User: The target is a MIP18 family-like domain-containing protein, with this sequence: MAEEIQLIDALKQVIDPELMVNIVDLGLVYDIAQEEEGVVQVQMTLTSPACPAGPQIISQAKMALEGVEDVNEAKIELVMSPPWSPERMTDDARDQLGIF
The starting antibody Fv, numbered sequentially along each chain, is: VH: DVQLQESGPSLVKPSQTLSLTCSVTGDSSTFLFWSWIRKFPGNRLEYMGFVTIIGTTFYNPSLKSRISITRDTSKNQYYLDLNSVTTEDTATYYCANGGFDYWGQGTLVTVSA VL: DIVLTQSPATLSVTPGNSVSLSCRASQSVDIFLHWYQQKSHESPRLLIKYVSQSASGIPSRFSGSGSGTDFTLSINSVETEDFGMYFCQQSSDDSLTFGGGTKLEIK

Backbone model:
């Protein structure tokens, strides 16, 4: 099994192309679970229905996780509950975007 | 208590540039981007594009050669420029925040000789 | 561009009855499908995002379902304030297309 920090670091490589902030610091990643045989499940959300980057973000998250040692397959599930809100962002993301 | 309001000319001649302003009042500190949408006669909607709080833009490919969306953060204003308009650009123009929780009232722009 | 076809174009209903509005995509949009309401002389309002997630402040009588190419907006027990236009919209690609709309009117 991969270390959770390796999975988080992989997901930090995925950048929202409109906001230029990684998806972990944006608070888009809700849950990471590891299954048997090197399968990783990720529950994540998106910030807005206006943004066409959703499919790209999901594809890049899948690719980033599958590049981690001991990960054979990553499955990304979009979840819409609880709704995303700006309070989910880290302090680094808020500073980068000028939000308090 | 956030309000968005579109302003600009109601009549534009063909081949000119249509320029509109979205003015935002109230506490918009949590908004991440601002969008322009238009509604044609006959109730057809078109998403035109957005500008984000860091200044990145997205433009609908159908408009990409003609559209520019800019901002002045000191005035909390967001601008739409649509070049080389034709009568087919006659529509009601709306601005909205990225979550679509807040919309302006819309402004009708007629393109006519 | 991904074409969204809404049917019926007009739907007449007596208040208190339930209705379903259809949106069909020319290719899969996965779950990237949203619903808007626009009443006469008002701006559009987001109702449902990502197929089935209600937007803030939307009454529970509105619900969405579907996946891939076929989507439905359901309104249980239609109220008089519900009459107006309903649009679907996809965010699966850069065209961000809207459907042609369904007019919900009093029977």
């Amino acid at each position: 099994m991969a270390e959770e920090i390796q999975l988080i670091d992989a997901l930090k490589q995925v950048i929202d192309p409109e906001l230029m902030v990684n998806i972990v610091d944006l608070g888009l990643v809700y849950d990471i679970a590891q299954e048997e045989e090197g399968v990783v499940q990720v529950q994540m959300t998106l910030t807005s229905p206006a943004c066409p980057a959703g499919p790209q973000i999901i594809s890049q998250a899948k690719m980033a996780l599958e590049g981690v040692e001991d990960v054979n397959e990553a499955k990304i599930e979009l979840v819409m509950s609880p709704p995303w809100s700006p309070e989910r962002m880290t302090d680094d993301a808020r500073d980068q975007l000028g939000i308090f | 208590d956030v309000q968005l309001q579109e302003s600009g000319p109601s009549l534009v001649k063909p081949s000119q540039t249509l320029s509109l302003t979205c003015s935002v009042t109230g506490d918009s500190s949590t908004f991440l981007f601002w969008s322009w949408i238009r509604k044609f006669p006959g109730n057809r909607l078109e998403y035109m594009g957005f500008v984000t709080i860091i200044g990145t833009t997205f433009y609908n490919p159908s408009l990409k050669s003609r559209i520019s969306i800019t901002r002045d953060t000191s005035k909390n204003q967001y601008y739409l420029d649509l070049n080389s308009v034709t009568t087919e650009d006659t529509a009601t123009y709306y601005c909205a925040n990225g979550g679509f929780d807040y919309w302006g009232q819309g402004t009708l722009v007629t393109v006519s000789a | 561009d991904i074409v969204l076809t809404q049917s019926p174009a007009t739907l007449s209903v007596t208040p208190g009855n339930s209705v379903s509005l259809s949106c069909r995509a020319s290719q899969s949009v996965d779950i990237f499908l949203h619903w808007y309401q626009q009443k006469s002389h008002e701006s559009p309002r987001l109702l449902i995002k990502y197929v089935s997630q209600s937007a803030s402040g939307i009454p529970s009588r509105f619900s969405g379902s579907g996946s891939g190419t076929d989507f439905t907006l359901s309104i249980n027990s239609v109220e008089t304030e519900d009459f107006g236009m309903y649009f679907c919209q996809q965010s699966s690609d850069d065209s961000l297309t809207f459907g042609g709309g369904t007019k919900l009117e009093i029977k």

Advisor: All structures and binding effects here are computed, and only experiments could confirm them.

User: What does VH T52D + F58L do?

Advisor: Predicted binding is weaker. In CDR-H2, VH T52 hydrogen-bonds to the backbone of target E18. Aspartate loses that bond and puts a negative charge beside the glutamate, while VH T56 loses its own bond to E18. VH L58 still meets target P52, so repulsion is the likelier cause, though the mutations are not separated.

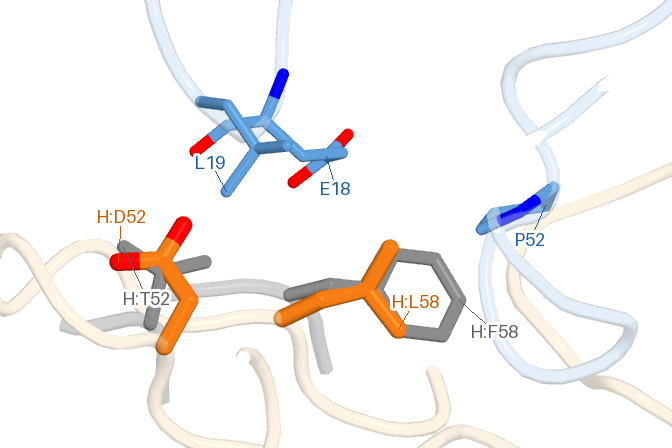
VH T52D + F58L near target E18, L19 and P52, with old side chains gray, new ones orange and target residues blue. Throughout, dashed lines are the polar contacts of just the one model drawn; some don't hold up in repeat predictions, and the text doesn't count them.

User: What about VH F33S + VL S91W?

Advisor: The pair ranks worse. VH F33 in CDR-H1 rests against target S48, and serine keeps no stable contact. In CDR-L3, VL W91 reaches target A50 and P52, which serine met weakly or not at all, but VL L96 loses P52. The missing ring or crowding by the new one could be responsible.

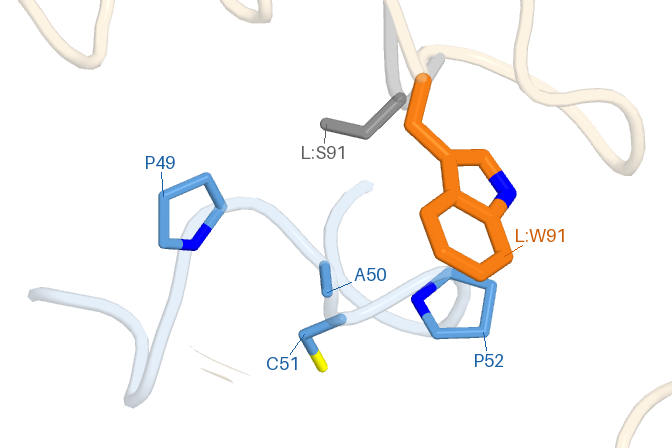
VL S91W beside target P49, A50, C51 and P52.

User: And VH S29I + I54L?

Advisor: This variant is less likely to bind, by the model. VH position 29 stays at the fringe, near target I99. VH I54 lies against target L19, M20 and L97, whereas leucine misses M20, and the neighboring hydrogen bonds to target E18 disappear. Side-chain shape may matter here as well as hydrophobicity.

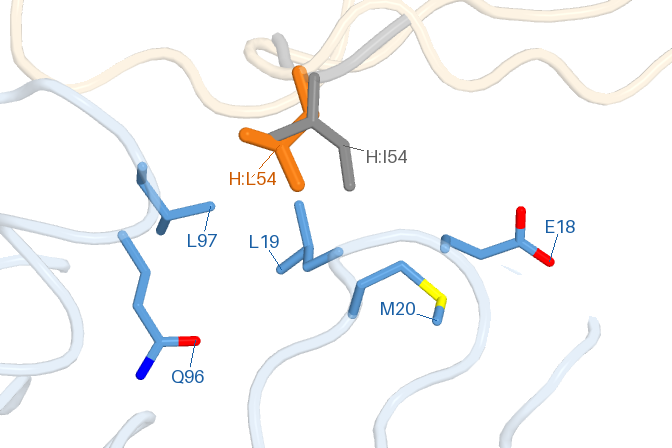
VH I54L among target E18, L19, M20 and L97.

User: How does VH F33Y + T52I fare?

Advisor: It ranks far worse. VH Y33 keeps target S48 and adds a hydrogen bond to T47. VH I52 still touches target E18 and L19 but has no hydroxyl to bond with. VH T56 also loses its bond to E18, and VH I54 loses L19 and M20, suggesting that CDR-H2 sits less well.

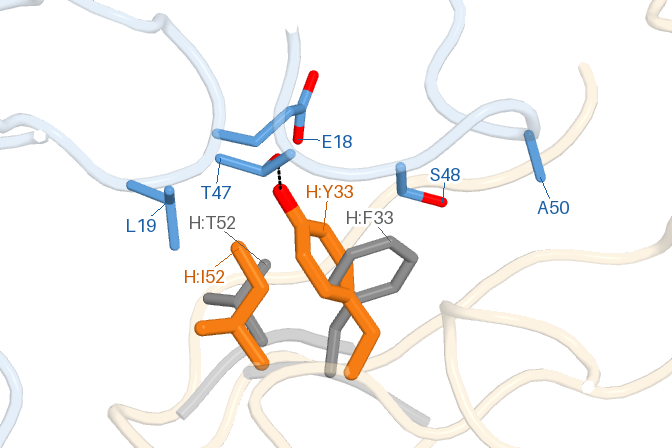
VH F33Y + T52I with target E18, L19, T47 and S48.

User: What happens with VH I53Y?

Advisor: The calculation disfavors it. VH I53 nestles against target L97 and I99, while tyrosine keeps only L97. A compact, branched side chain seems to suit this hydrophobic patch better than a long, flat one.

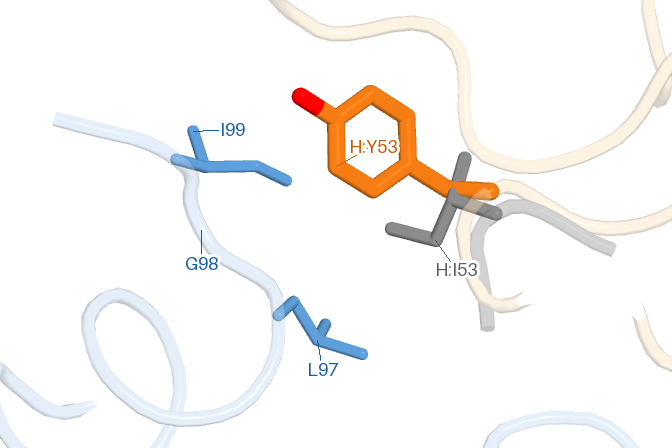
VH I53Y next to target L97 and I99.

User: What comes of VH L32V + VL D93Q?

Advisor: Predicted binding weakens. VH L32 spans target L19 and W84, but the shorter valine reaches only L19. VL position 93 just grazes target P52 either way, and VL F32 trades target L78 for I58. Losing W84 is a plausible cause.

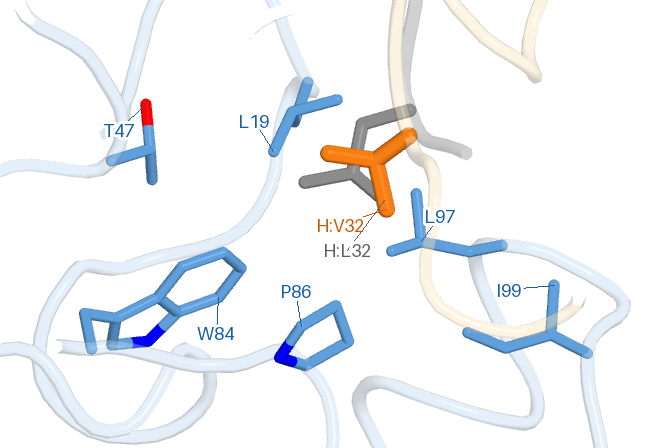
VH L32V with target L19 and W84.

User: And VH G99N + VL S92W?

Advisor: This ranks better and becomes the working design. VL S92 hardly reaches target P55, whereas tryptophan lies against it, and aromatic rings often pair well with proline. VH N99 in CDR-H3 only skims target T47, S48 and P49. The gain comes despite lost hydrogen bonds from VH T52 to target E18 and from VL Q53 to target M80. Tryptophan offers the clearer explanation, but is not tested alone.

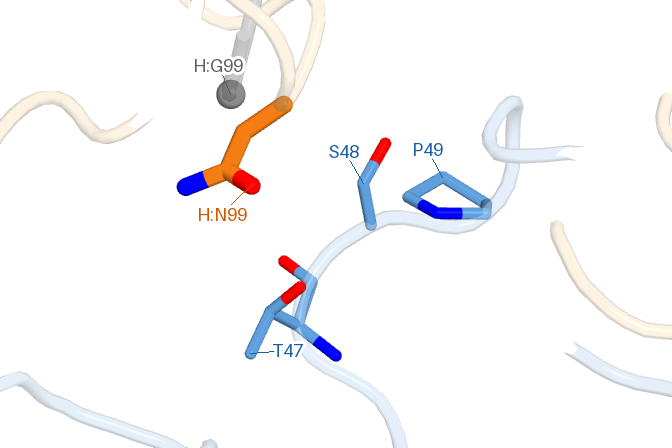
VH G99N beside target T47, S48 and P49.

User: How about VH F50L + VL Y50H?

Advisor: The pair is disfavored by the calculation. VL Y50 in CDR-L2 touches target L46, P49, L78 and M80 and hydrogen-bonds to the S48 backbone. Histidine loses L46 and that bond, while VH L50 keeps target P52 but gives up E18. Both smaller side chains cover less surface, so either could contribute.

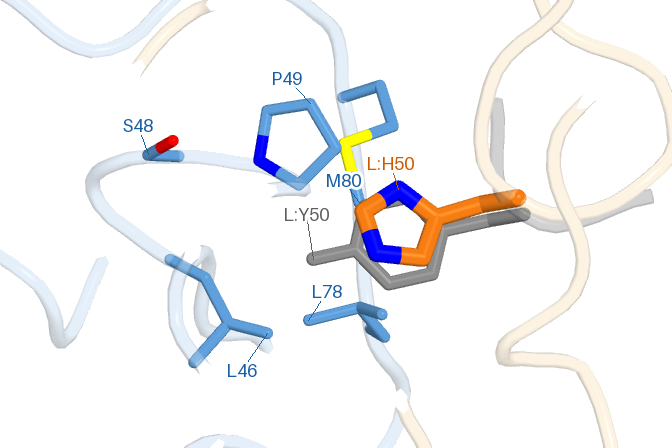
VL Y50H with target L46, S48, P49, L78 and M80.

User: What does VH I54R + VL W92S give?

Advisor: It is less likely to bind, by the model. VH R54 keeps the isoleucine's partners and adds hydrogen bonds to the backbone of target L19 and M20, while restoring VL S92 gives up the close contact with target P55. Either the new bonds fail to make up for the tryptophan, or a charge is costly on this hydrophobic patch.

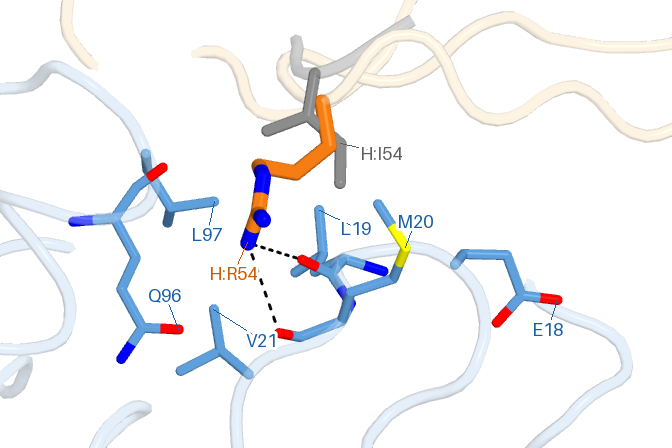
VH I54R near target L19, M20 and L97.

User: What about VH G98D + F100M?

Advisor: Predicted binding is stronger, and both mutations join the working design. VH D98 retains the glycine's backbone hydrogen bond to target S48. VH F100 touches only target A50, whereas methionine also reaches P49, and VH F33 gains A50. The flexible methionine may fit this loop better, although VL Y50 and S91 lose contact with P49 and the aspartate's share is unknown.

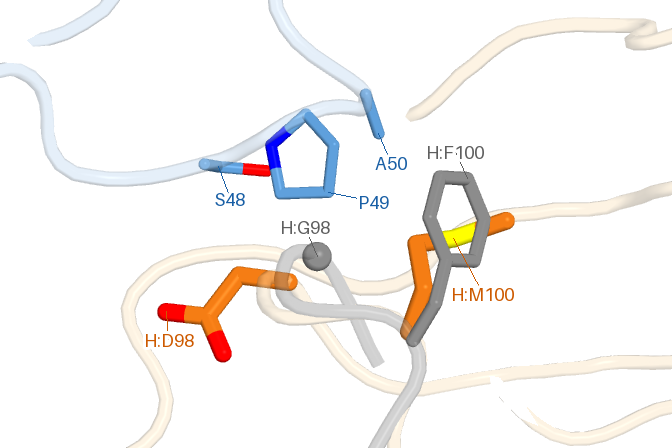
VH G98D + F100M against target S48, P49 and A50.

User: And VH D98L + VL D94N?

Advisor: Predicted binding is much weaker. VH L98 touches target A50 but loses the backbone hydrogen bond to S48, and VH F33 loses A50. VL position 94 remains peripheral, near target P52. Leucine has the same backbone donor as aspartate, so its side chain may be shifting CDR-H3 out of position.

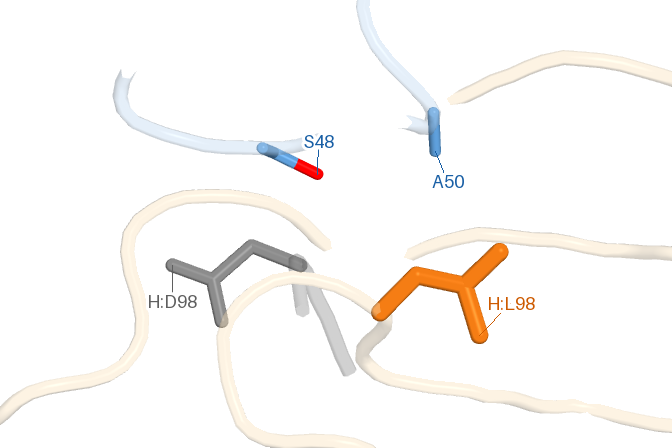
VH D98L beside target S48 and A50.

User: How does VL Y50I + L96F do?

Advisor: It ranks worse. VL I50 keeps target L78 and M80 but loses L46 and the hydrogen bond to S48, as histidine did. VL F96 adds target A50 to the leucine's P52 contact. The repeated pattern suggests that the tyrosine's reach and hydroxyl are valuable.

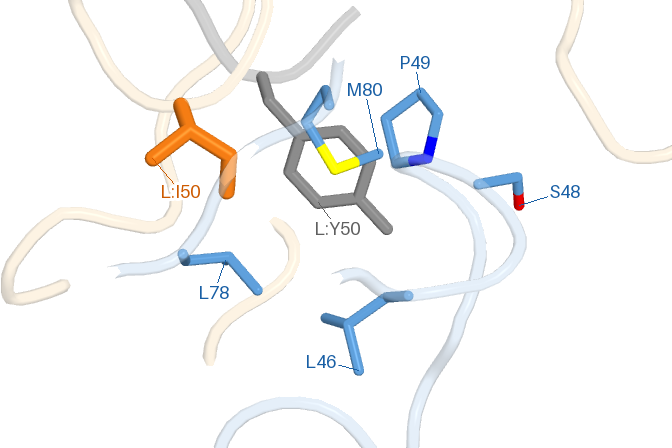
VL Y50I with target L46, S48, L78 and M80.

User: What is the result of VH F33R + D98I?

Advisor: This variant is far less likely to bind, by the model. It cannot be placed reliably on the target, so its contacts are unknown. The original residues both meet the target around S48, and a long charged side chain or a branched one could disturb that fit.

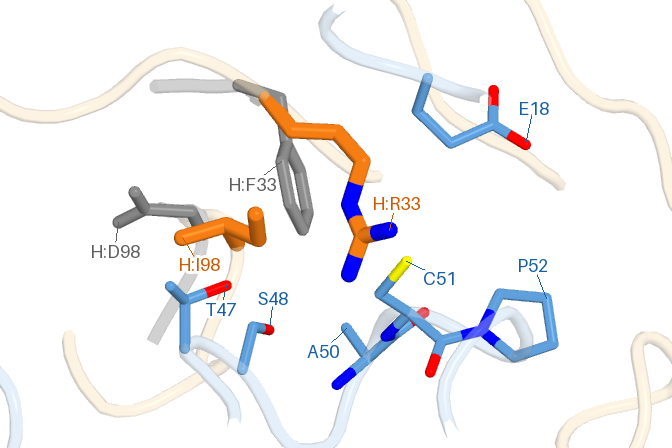
VH F33R + D98I laid onto the working design's pose, near target T47, S48 and A50.

User: What about VL Q53F?

Advisor: The calculation favors it, so it enters the working design. Glutamine and phenylalanine at this CDR-L2 position both touch target M80. The glutamine's hydrogen bond there is already gone, and an aromatic ring is probably a better partner for methionine's nonpolar, sulfur-containing side chain.

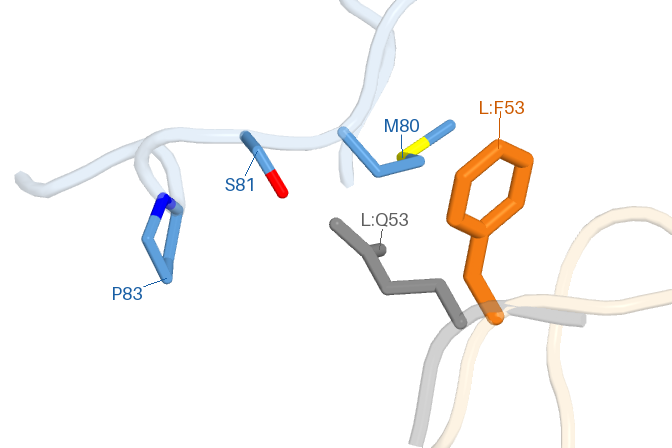
VL Q53F next to target M80.

User: And VH F33Y + VL L96I?

Advisor: It ranks about the same, so the working design stays. Both positions lose target A50, with VH Y33 keeping S48 and VL I96 keeping P52. New hydrogen bonds from VL H34 and S91 to the target P49 backbone may compensate. Tyrosine appears tolerable here, which points toward VH T52I as the problem in their earlier pairing.

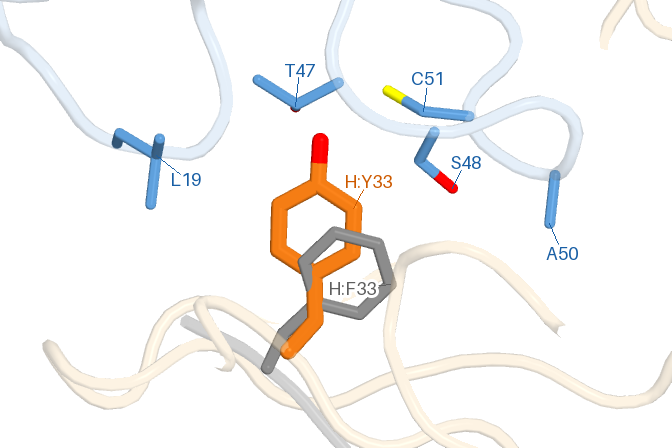
VH F33Y near target T47, S48 and A50.

User: What happens with VH I53A + VL F53Q?

Advisor: Predicted binding is weaker. VH A53 loses target I99 and scarcely reaches L97. VL Q53 still touches target M80, but undoes a favored mutation. That reversal could explain the drop by itself, leaving the alanine's cost uncertain.

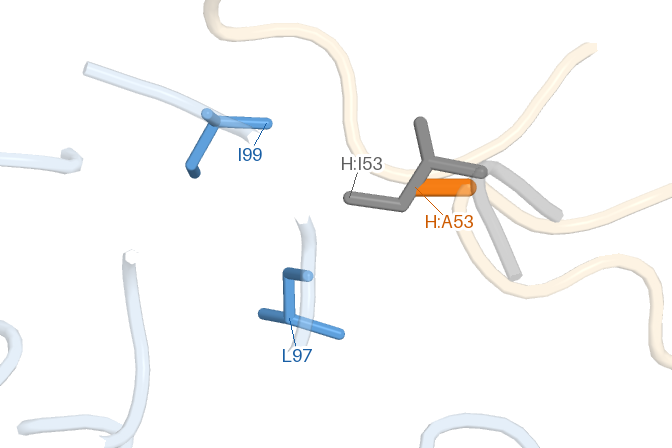
VH I53A with target L97 and I99.

User: How does VH F58N compare?

Advisor: Predicted binding is essentially unchanged, and the mutation is not kept. VH position 58 exchanges a ring contact with target P52 for a hydrogen bond to E18. VH F50 picks up P52 as VL L96 loses it, so the changes appear to balance.

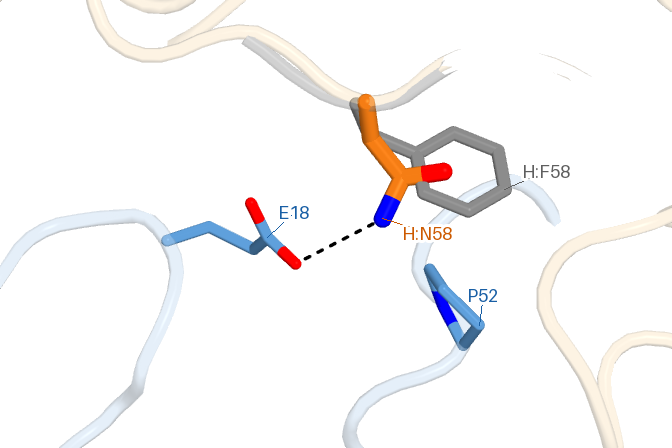
VH F58N with target E18 and P52.

User: And VH L32Y?

Advisor: It is disfavored by the calculation. VH Y32 keeps target W84 and reaches P86 but loses L19. VH T30 loses P86, and VH T52 and I54 lose target E18 and M20, respectively. The larger ring seems to displace its neighbors, while leucine fits between L19 and W84.

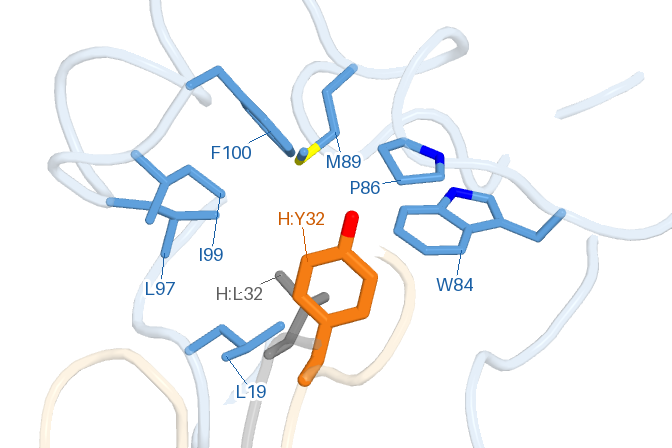
VH L32Y among target L19, W84 and P86.

User: Which design is best overall?

Advisor: It carries VH G98D + G99N + F100M and VL Q53F + S92W. It ranks far better than the start, with a confidently predicted interface.

Its sequence is: VH: DVQLQESGPSLVKPSQTLSLTCSVTGDSSTFLFWSWIRKFPGNRLEYMGFVTIIGTTFYNPSLKSRISITRDTSKNQYYLDLNSVTTEDTATYYCANDNMDYWGQGTLVTVSA VL: DIVLTQSPATLSVTPGNSVSLSCRASQSVDIFLHWYQQKSHESPRLLIKYVSFSASGIPSRFSGSGSGTDFTLSINSVETEDFGMYFCQQSWDDSLTFGGGTKLEIK

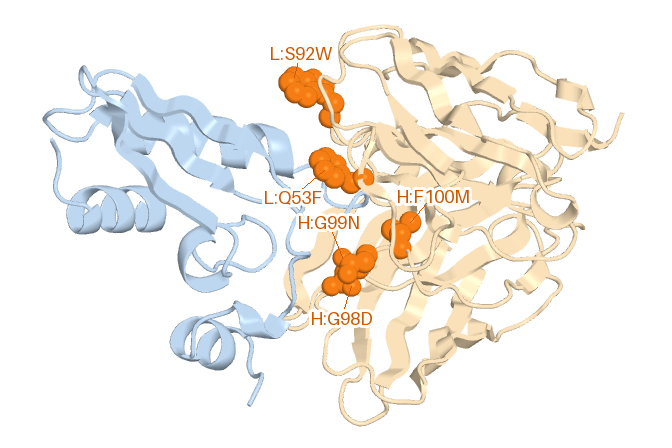
The whole final complex, with the target pale blue, the binder pale orange and side chains that differ from the start as orange spheres.

User: What does this target want from a binder?

Advisor: The predictions favor a close fit around the target loop from S48 to P52. VH D98 holds S48 through a backbone hydrogen bond, VL Y50 bonds to the S48 backbone, and VH M100 covers P49 and A50, with an aromatic residue at VH 33 alongside.

On one flank, they favor aromatic side chains: VL Y50 over target L46, L78 and M80, VL F53 against M80, and VL W92 against P55. On the other, they favor medium-sized aliphatic ones: VH L32 between target L19 and W84, VH I53 against L97 and I99, and VH I54 against L19, M20 and L97. Small, neutral VH T52 and T56 suit the area by target E18, while VH 58 accepts either phenylalanine or asparagine.

The calculation argues against large rings at VH 32 and 53 and, less directly because the evidence comes from paired mutations, against leucine or isoleucine at VH 98, aspartate or isoleucine at VH 52, and replacing VL Y50. Added hydrogen bonds alone do not reliably strengthen predicted binding.